# Substitutions in a minibinder against a Brevibacillus division inhibitor protein

The target is the division inhibitor protein from Brevibacillus.

Target sequence: MRKESTNDKILQATIDLLKEQGYRATTTKAIAEKAGVNEVTIFRNFGSKDKIMEMIVQRHTFQMDIIRDYFTWELEVDLLHIGQYFLRQLTEMQDIISISFRDPTVFAELVKKISIQPNQFKQMLTDYFAKMKEKGKIADIDCVATAELFICLTTGYFFMRFSLCRSLITLNEQEIMHHTINTFIRGISPGTPSE

Starting binder sequence: GKKELQEQLLETIEKGAEDDASLPDTLRALGKVIPENNDVDVDDDDLDAMILAMIFFVNEDESPETKKEKLSALVELFVSVN

Co-folded model of the target and the binder:
């Protein structure tokens, strides 16, 4: 038996409507119609449009516990997952900003949540490299510096595509991730010190 | 065009600094200044990315002058006039 949850249908319908017509025009009645549920079900499961929006914000921002659960402690696999998640969630953050900024309460909470996340991501990545170093799976490198470099490369790629610098960016996300990961693996994998 | 949009965004940032507005309030004000893109040669995705960059790179704890300077630089980077 395969069944999407009622909550998943409600969240997806809300996201679609927010993208199409914005937060103010999106009513619980419209959400119910698009999701194929009764409006009573929305009130029972979430309580309000604002509570639906809070959950959508959580899904469209960094969730550090989720990414930590995917660690395999194999450098290439983990860096690929971390990098793909970073770029994916930046896109999700960009999308949720465009539909939330007209609601002062929702937008203020979004800004507050997002503003601390780069430092949280840096700390998560620093801790990841420290643990990999402890396991002997990477060289004796500066974990903070390495985390900062990884974030600089991926963040720079993301924002340059939308700025006056876009003409410098010819690689797509898959290509940039491939080359970024290969560069980092070659630079931080265990090896014999050069003489 | 782009020059008028850039000027309006920079004025909004200046007013936010003068009023000691919170970062979220200043960003909401910037979002209200951005018109439909039918007479401005700036993609909506570029403007959304600008706002995200402002959230990422401007710390609420910084001085009002530093916040204003960073916000203004980001406007100039994403809404370039030439």
């Amino acid at each position: 038996m395969r069944k999407e949850s009622t909550n998943d249908k409600i969240l997806q319908a809300t996201i679609d409507l927010l993208k199409e017509q914005g937060y103010r025009a999106t009513t619980t009645k419209a959400i119910a119609e698009k999701a194929g549920v009764n409006e009573v079900t929305i009130f029972r499961n979430f309580g309000s449009k604002d509570k639906i929006m809070e959950m959508i914000v959580q899904r469209h921002t960094f969730q550090m516990d989720i990414i930590r659960d995917y660690f395999t402690w194999e450098l290439e696999v983990d860096l690929l997952h971390i990098g793909q998640y970073f770029l994916r969630q930046l896109t999700e953050m960009q999308d949720i900003i465009s539909i939330s900024f007209r609601d002062p309460t929702v937008f203020a909470e979004l800004v507050k949540k997002i503003s601390i996340q780069p430092n949280q991501f840096k700390q998560m990545l620093t801790d990841y490299f420290a643990k990999m170093k402890e396991k002997g799976k990477i060289a004796d490198i500066d974990c903070v510096a390495t985390a900062e470099l990884f974030i600089c490369l991926t963040t720079g790629y993301f924002f340059m595509r939308f700025s006056l610098c876009r003409s410098l960016i010819t690689l797509n996300e898959q290509e940039i991730m491939h080359h970024t990961i290969n560069t980092f693996i070659r630079g931080i994998s265990p090896g014999t010190p050069s003489e | 065009g782009k020059k008028e949009l850039q000027e309006q965004l920079l004025e909004t940032i200046e007013k936010g600094a003068e009023d000691d507005a919170s970062l979220p309030d200043t960003l909401r004000a910037l979002g209200k200044v951005i018109p439909e893109n039918n007479d401005v040669d700036v993609d909506d995705d570029d403007l959304d990315a600008m706002i995200l960059a402002m959230i990422f790179f401007v710390n609420e704890d910084e001085s009002p002058e530093t916040k204003k300077e960073k916000l203004s630089a980001l406007v100039e980077l994403f809404v370039s006039v030439n």

All structures and binding effects described here are computed predictions, not measurements.

## Step 1: F56P

What happens when F56P puts proline into helix 3 of the starting binder, the first reference?

Predicted affinity falls sharply, and the reference stays. Binder F56 rests against target L90, M93, I114, P118 and F159, whereas the variant has no reliable bound structure. Proline probably both removes hydrophobic packing and disturbs the helix.

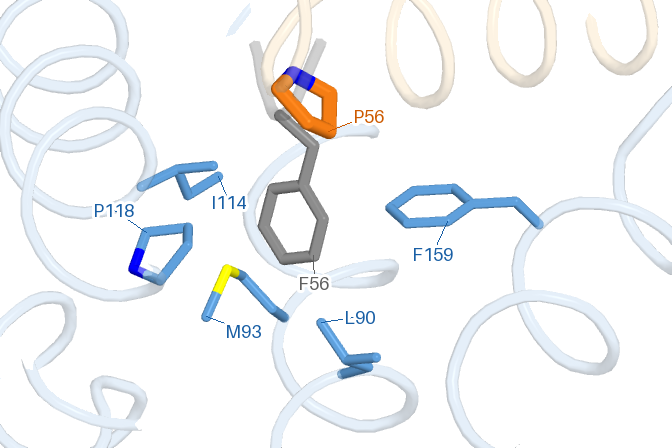
F56P near target L90, M93, I114, P118 and F159, with the old side chain gray, the new one orange and target residues blue. Here and below, any dashes link polar atoms that lie close in one sampled model; some don't hold up in repeat predictions, and the text doesn't count them.

## Step 2: G31S, I55G and F78P

How does the binder fare with G31S in helix 2, I55G in helix 3 and F78P in helix 4?

The set is predicted to weaken binding greatly and is dropped. In the reference, G31 grazes target F101, I55 meets target I97, V111, I114 and S115, and F78 meets target F159, F162 and S163. The variant cannot be placed confidently, perhaps because glycine and proline sacrifice both packing and helix stability.

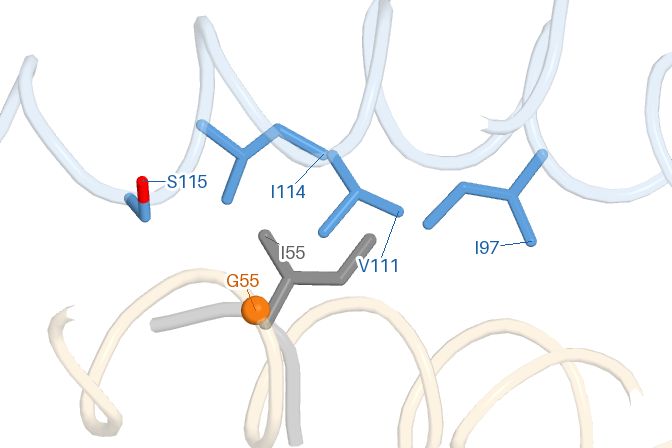
I55G beside target I97, V111, I114 and S115.

## Step 3: P24M, A53N and L77Q

What do P24M, A53N and L77Q do in helices 2, 3 and 4, respectively?

The predicted effect is strongly negative, so none is kept. Binder P24 normally touches target A108 and V111, A53 touches target F159, and L77 touches target S163 and L164. No convincing complex remains. Polar groups may suit these largely nonpolar contacts poorly, but no substitution can be singled out.

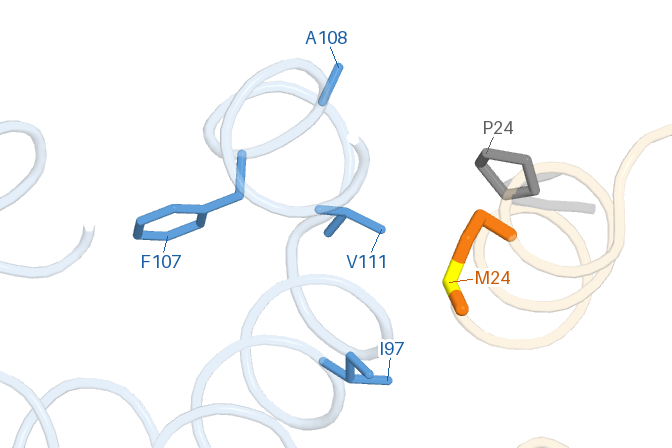
P24M with target I97, F107, A108 and V111.

## Step 4: R28I

What follows when R28I replaces a charged helix 2 residue with a hydrophobic one?

Predicted affinity rises, and this variant becomes the reference. Binder R28 lies against target P104 and F107, while I28 lies against target F107 and A108. Isoleucine plausibly suits this nonpolar patch better, although binder I55 loses contact with target I97.

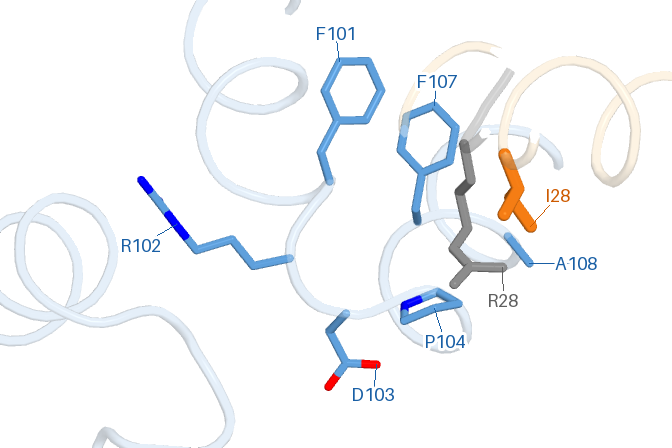
R28I near target F101, R102, D103, P104, F107 and A108.

## Step 5: L52H, A53V and I55Y

How does helix 3 respond to L52H, A53V and I55Y?

Predicted affinity falls steeply, leaving the reference in place. Binder L52 sits among target L90, M93, I97 and F159, A53 against target F159, and I55 against target V111, I114 and S115. The variant's binding position is uncertain; polar histidine or bulky tyrosine may fit this surface badly.

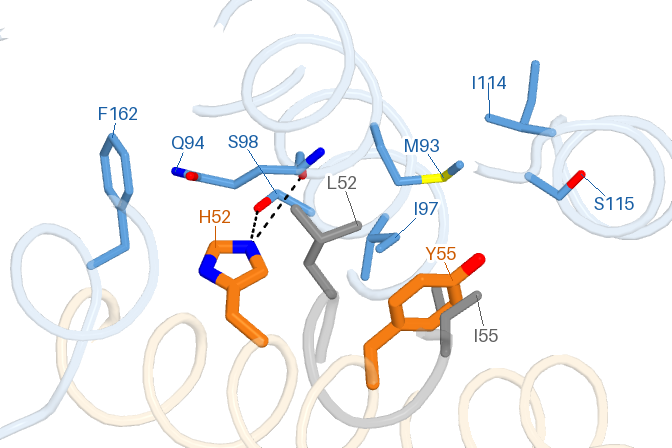
L52H and I55Y among target M93, Q94, I97, S98, I114, S115 and F162.

## Step 6: P24F, D48H and A53Y

What comes of P24F in helix 2 with D48H and A53Y in helix 3?

They are predicted to weaken binding severely and are discarded. In the reference, P24 contacts target V111, D48 contacts target Q94 and S98, and A53 contacts target F159. No dependable complex emerges, possibly because the new rings crowd the interface.

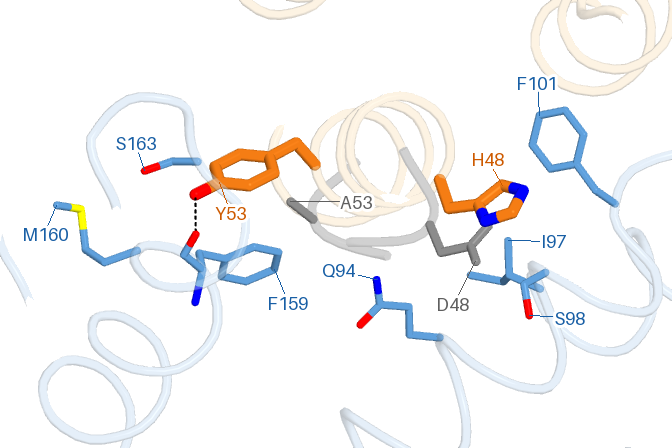
D48H and A53Y near target Q94, I97, S98, F101, F159, M160 and S163.

## Step 7: P35N, D48A and F56W

What about P35N in helix 2 with D48A and F56W in helix 3?

The predicted effect is strongly positive, and all three join R28I in the new reference. Binder W56 keeps the phenylalanine's contacts with target F62, L90, P118 and F159, and trades target M93 and I114 for F86, F121, I151 and T155. Binder A48 adds target I97 and F101 to Q94 and S98. Binder N35 reaches target F101, where proline had no lasting contact.

The larger ring may fill a hydrophobic pocket while alanine lets the helix sit closer, but their separate contributions are unknown.

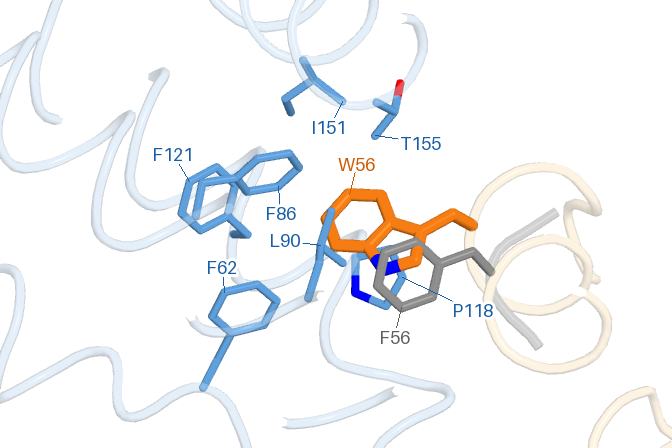
F56W among target F62, F86, L90, P118, F121, I151 and T155.

## Step 8: N35W, A49E and L52M

How do N35W in helix 2 and A49E and L52M in helix 3 compare with the reference?

Predicted affinity holds about level, and they are not adopted. Binder residue 35 shifts from target F101 to R102 and P104, residue 49 leaves target F162 and hydrogen-bonds to S163, and M52 adds target F158. Losses may offset these gains, including the salt bridge from binder D44 to target R102.

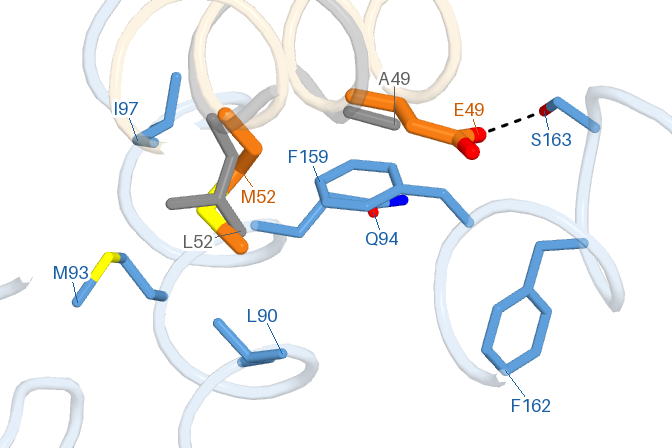
L52M and A49E with target L90, M93, Q94, I97, F159, F162 and S163.

## Step 9: N35E, D44Y and L47W

What results from N35E in helix 2 plus D44Y and L47W in helix 3?

The predicted effect is roughly neutral, so the reference stands. All three positions touch target F101 before and after. Binder Y44 gives up the salt bridge to target R102 and meets S98, while binder E35 adds contact with target R102.

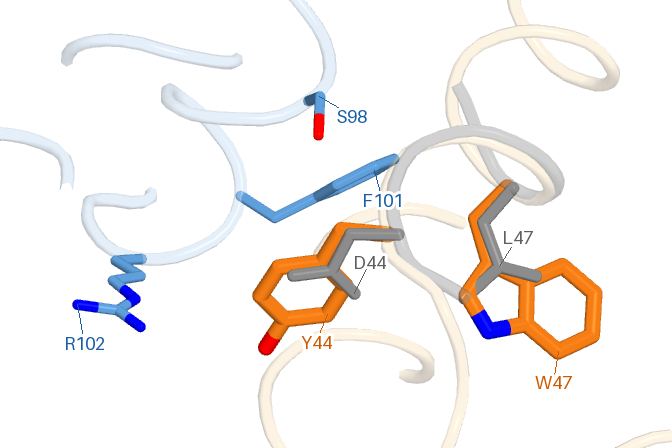
D44Y and L47W beside target S98, F101 and R102.

## Step 10: F57L

What does removing a helix 3 ring through F57L do?

Predicted affinity is essentially unchanged, and F57 stays. It presses against target T155 and F159, which leucine only brushes, suggesting that this packing contributes little.

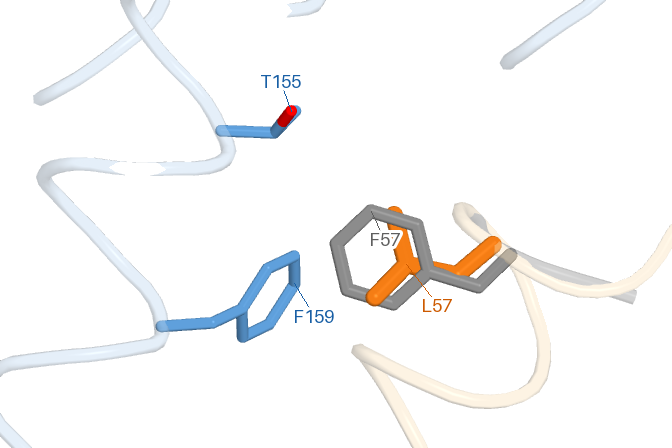
F57L next to target T155 and F159.

## Step 11: A53L

What if A53L enlarges a side chain in helix 3?

Predicted binding stays about the same, and A53 is retained. Either residue touches target F159, so there seems to be room for leucine but no net benefit.

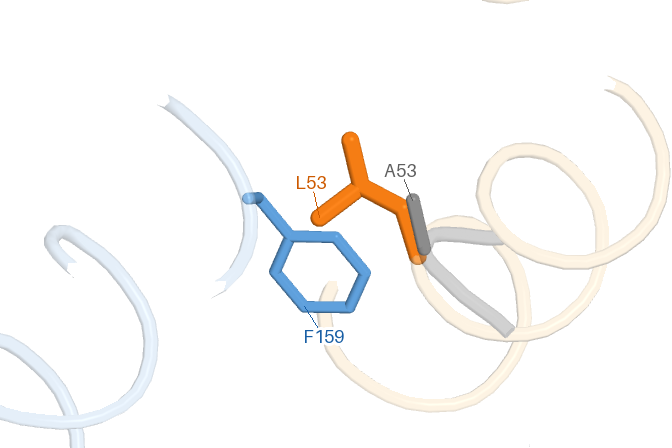
A53L beside target F159.

## Step 12: N35S, F57M and D61N

How does the binder take N35S in helix 2, F57M in helix 3 and D61N in a loop?

Predicted affinity hardly moves, and the reference is unchanged. Binder S35 replaces packing against target F101 with a hydrogen bond to its backbone. Binder M57 keeps target F159 but loses T155, and binder residue 61 makes no persistent contact in either form.

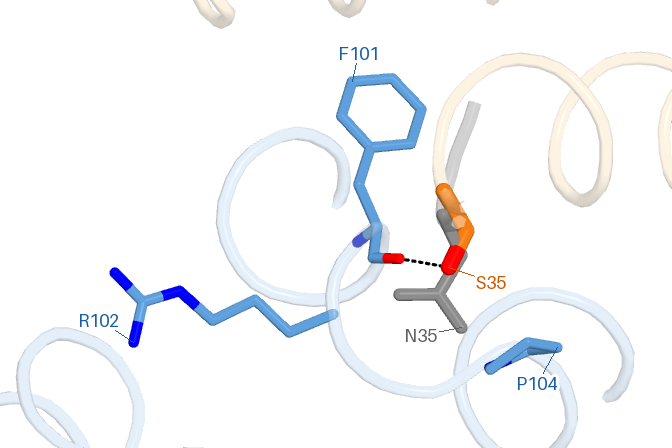
N35S near target F101, R102 and P104.

## Step 13: D46G, L47E and I51L

What is the effect of D46G, L47E and I51L in helix 3?

They are predicted to weaken binding and are set aside. Binder residue 46 loses a faint contact with target F162, E47 only skims target F101 where leucine packed, and L51 loses target I97. Thinner hydrophobic packing or a more flexible helix could be responsible.

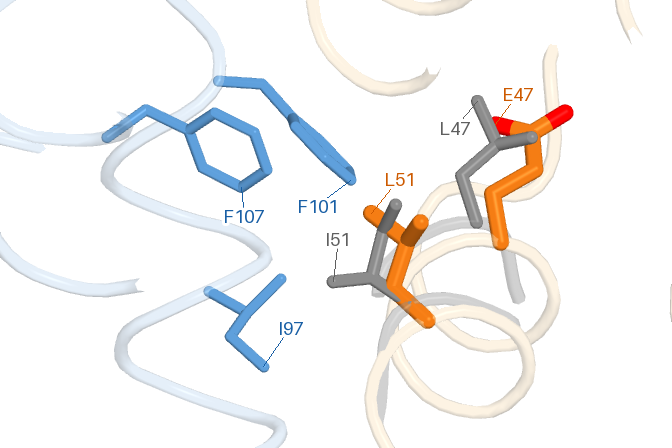
I51L and L47E with target I97, F101 and F107.

## Step 14: A48I

What happens when A48I adds hydrophobic bulk to helix 3?

Predicted affinity falls sharply, so A48 remains. Both residues contact target Q94, I97, S98 and F101, but binder D44 now loses target F101, and binder D45 loses its hydrogen bond to target S98. Isoleucine may wedge this end of the helix away.

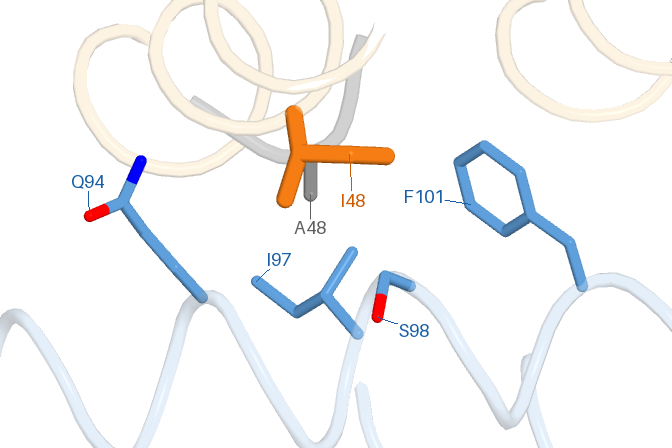
A48I among target Q94, I97, S98 and F101.

## Step 15: I51W

How does I51W fare, one turn further along helix 3?

The predicted effect is negative, and I51 is kept. Tryptophan touches the same target residues, I97, F101 and F107, yet binder I28, N35 and D45 lose contacts with target V111, F101 and S98, respectively. The ring may displace its neighbors.

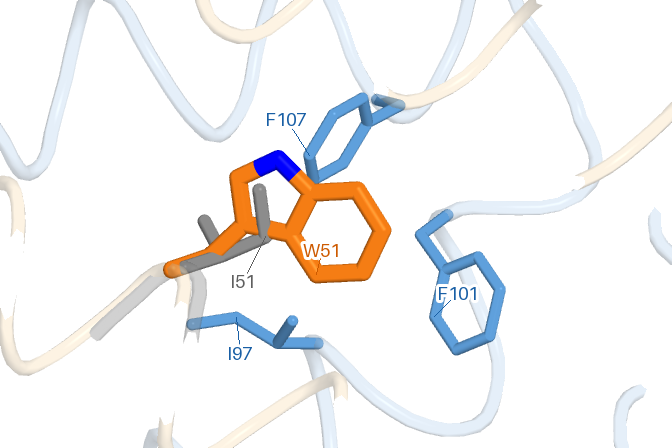
I51W beside target I97, F101 and F107.

## Step 16: L52V

What does shortening a helix 3 side chain with L52V do?

Predicted affinity stays roughly steady, and the reference keeps L52. Valine retains target M93, Q94 and F159 but no longer reaches L90 or I97, apparently at little cost.

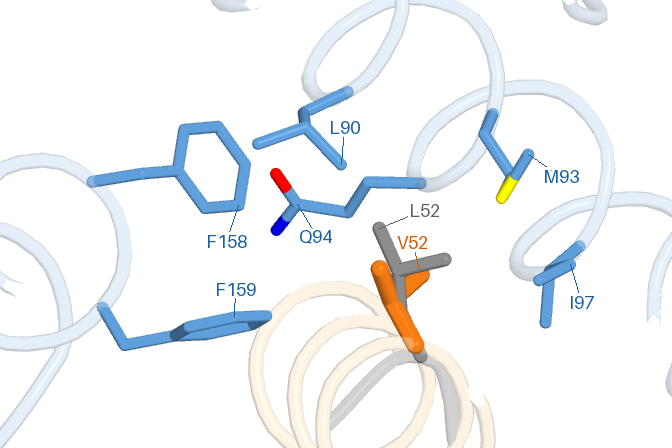
L52V near target L90, M93, Q94, I97, F158 and F159.

## Step 17: L27A, I28E and N38D

What follows from L27A and I28E in helix 2 with N38D in the next loop?

Predicted affinity falls, and the set is dropped. Binder A27 still touches target V111, but E28 loses target V111 and K112, keeping only A108, and binder D38 loses target R102. A penalty for charge at position 28 would agree with step 4, though it is not isolated here.

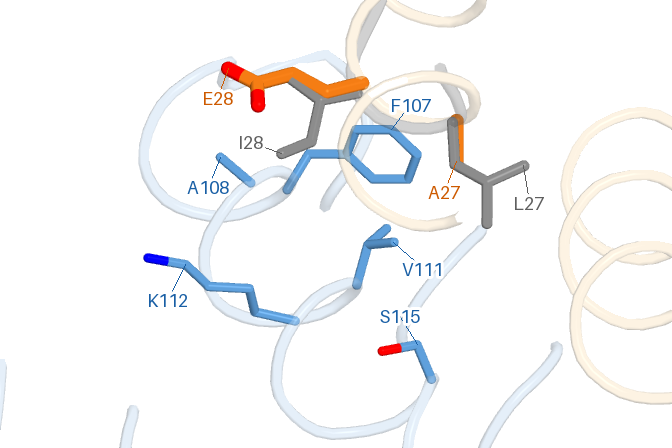
I28E and L27A with target F107, A108, V111, K112 and S115.

## Step 18: L52F

What if L52F places an aromatic ring in helix 3?

It is predicted to weaken binding, so L52 stays. Phenylalanine keeps target L90, M93, Q94, I97 and F159 and adds F158, so the contacts do not explain the decline.

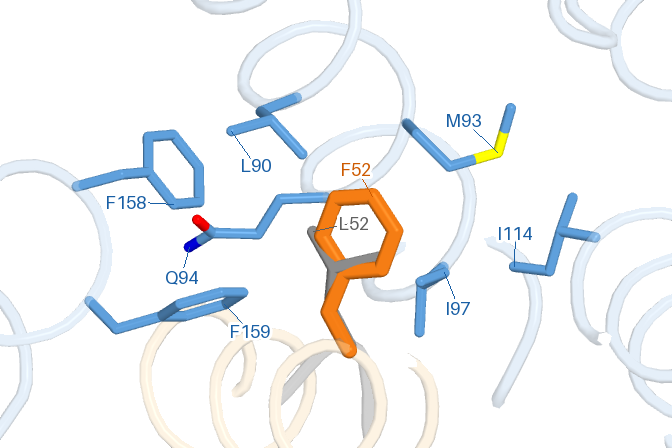
L52F among target L90, M93, Q94, I97, I114, F158 and F159.

## What the predictions favor

The highest-ranked design carries R28I, P35N, D48A and F56W, and is predicted to bind far better than the start.

Final binder sequence: GKKELQEQLLETIEKGAEDDASLPDTLIALGKVINENNDVDVDDDDLAAMILAMIWFVNEDESPETKKEKLSALVELFVSVN

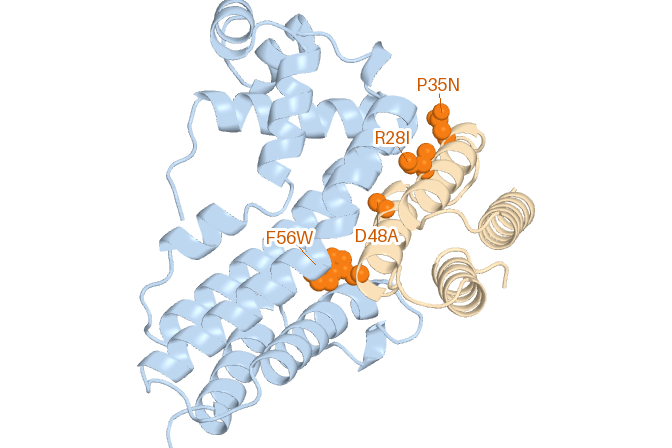
The final complex, with the target pale blue, the binder pale orange and side chains that differ from the start as orange spheres.

The predictions favor an interface carried by the hydrophobic face of binder helix 3. The best combination has tryptophan at 56 among target F86, L90, F121 and I151, a small alanine at 48 against target Q94, I97, S98 and F101, and isoleucines at 51 and 55. Binder position 52 suits an aliphatic residue such as leucine or valine. On helix 2, position 28 favors a hydrophobic side chain near target A108 and V111. Binder positions 35 and 57 tolerate several residues, and 53 accepts alanine or leucine.

The predictions argue against extra bulk at binder position 48, aromatic rings at 51 or 52, and proline at 56. Combined substitutions also suggest, less firmly, avoiding glycine or tyrosine at 55, proline at 78 and glutamate at 28 or 47.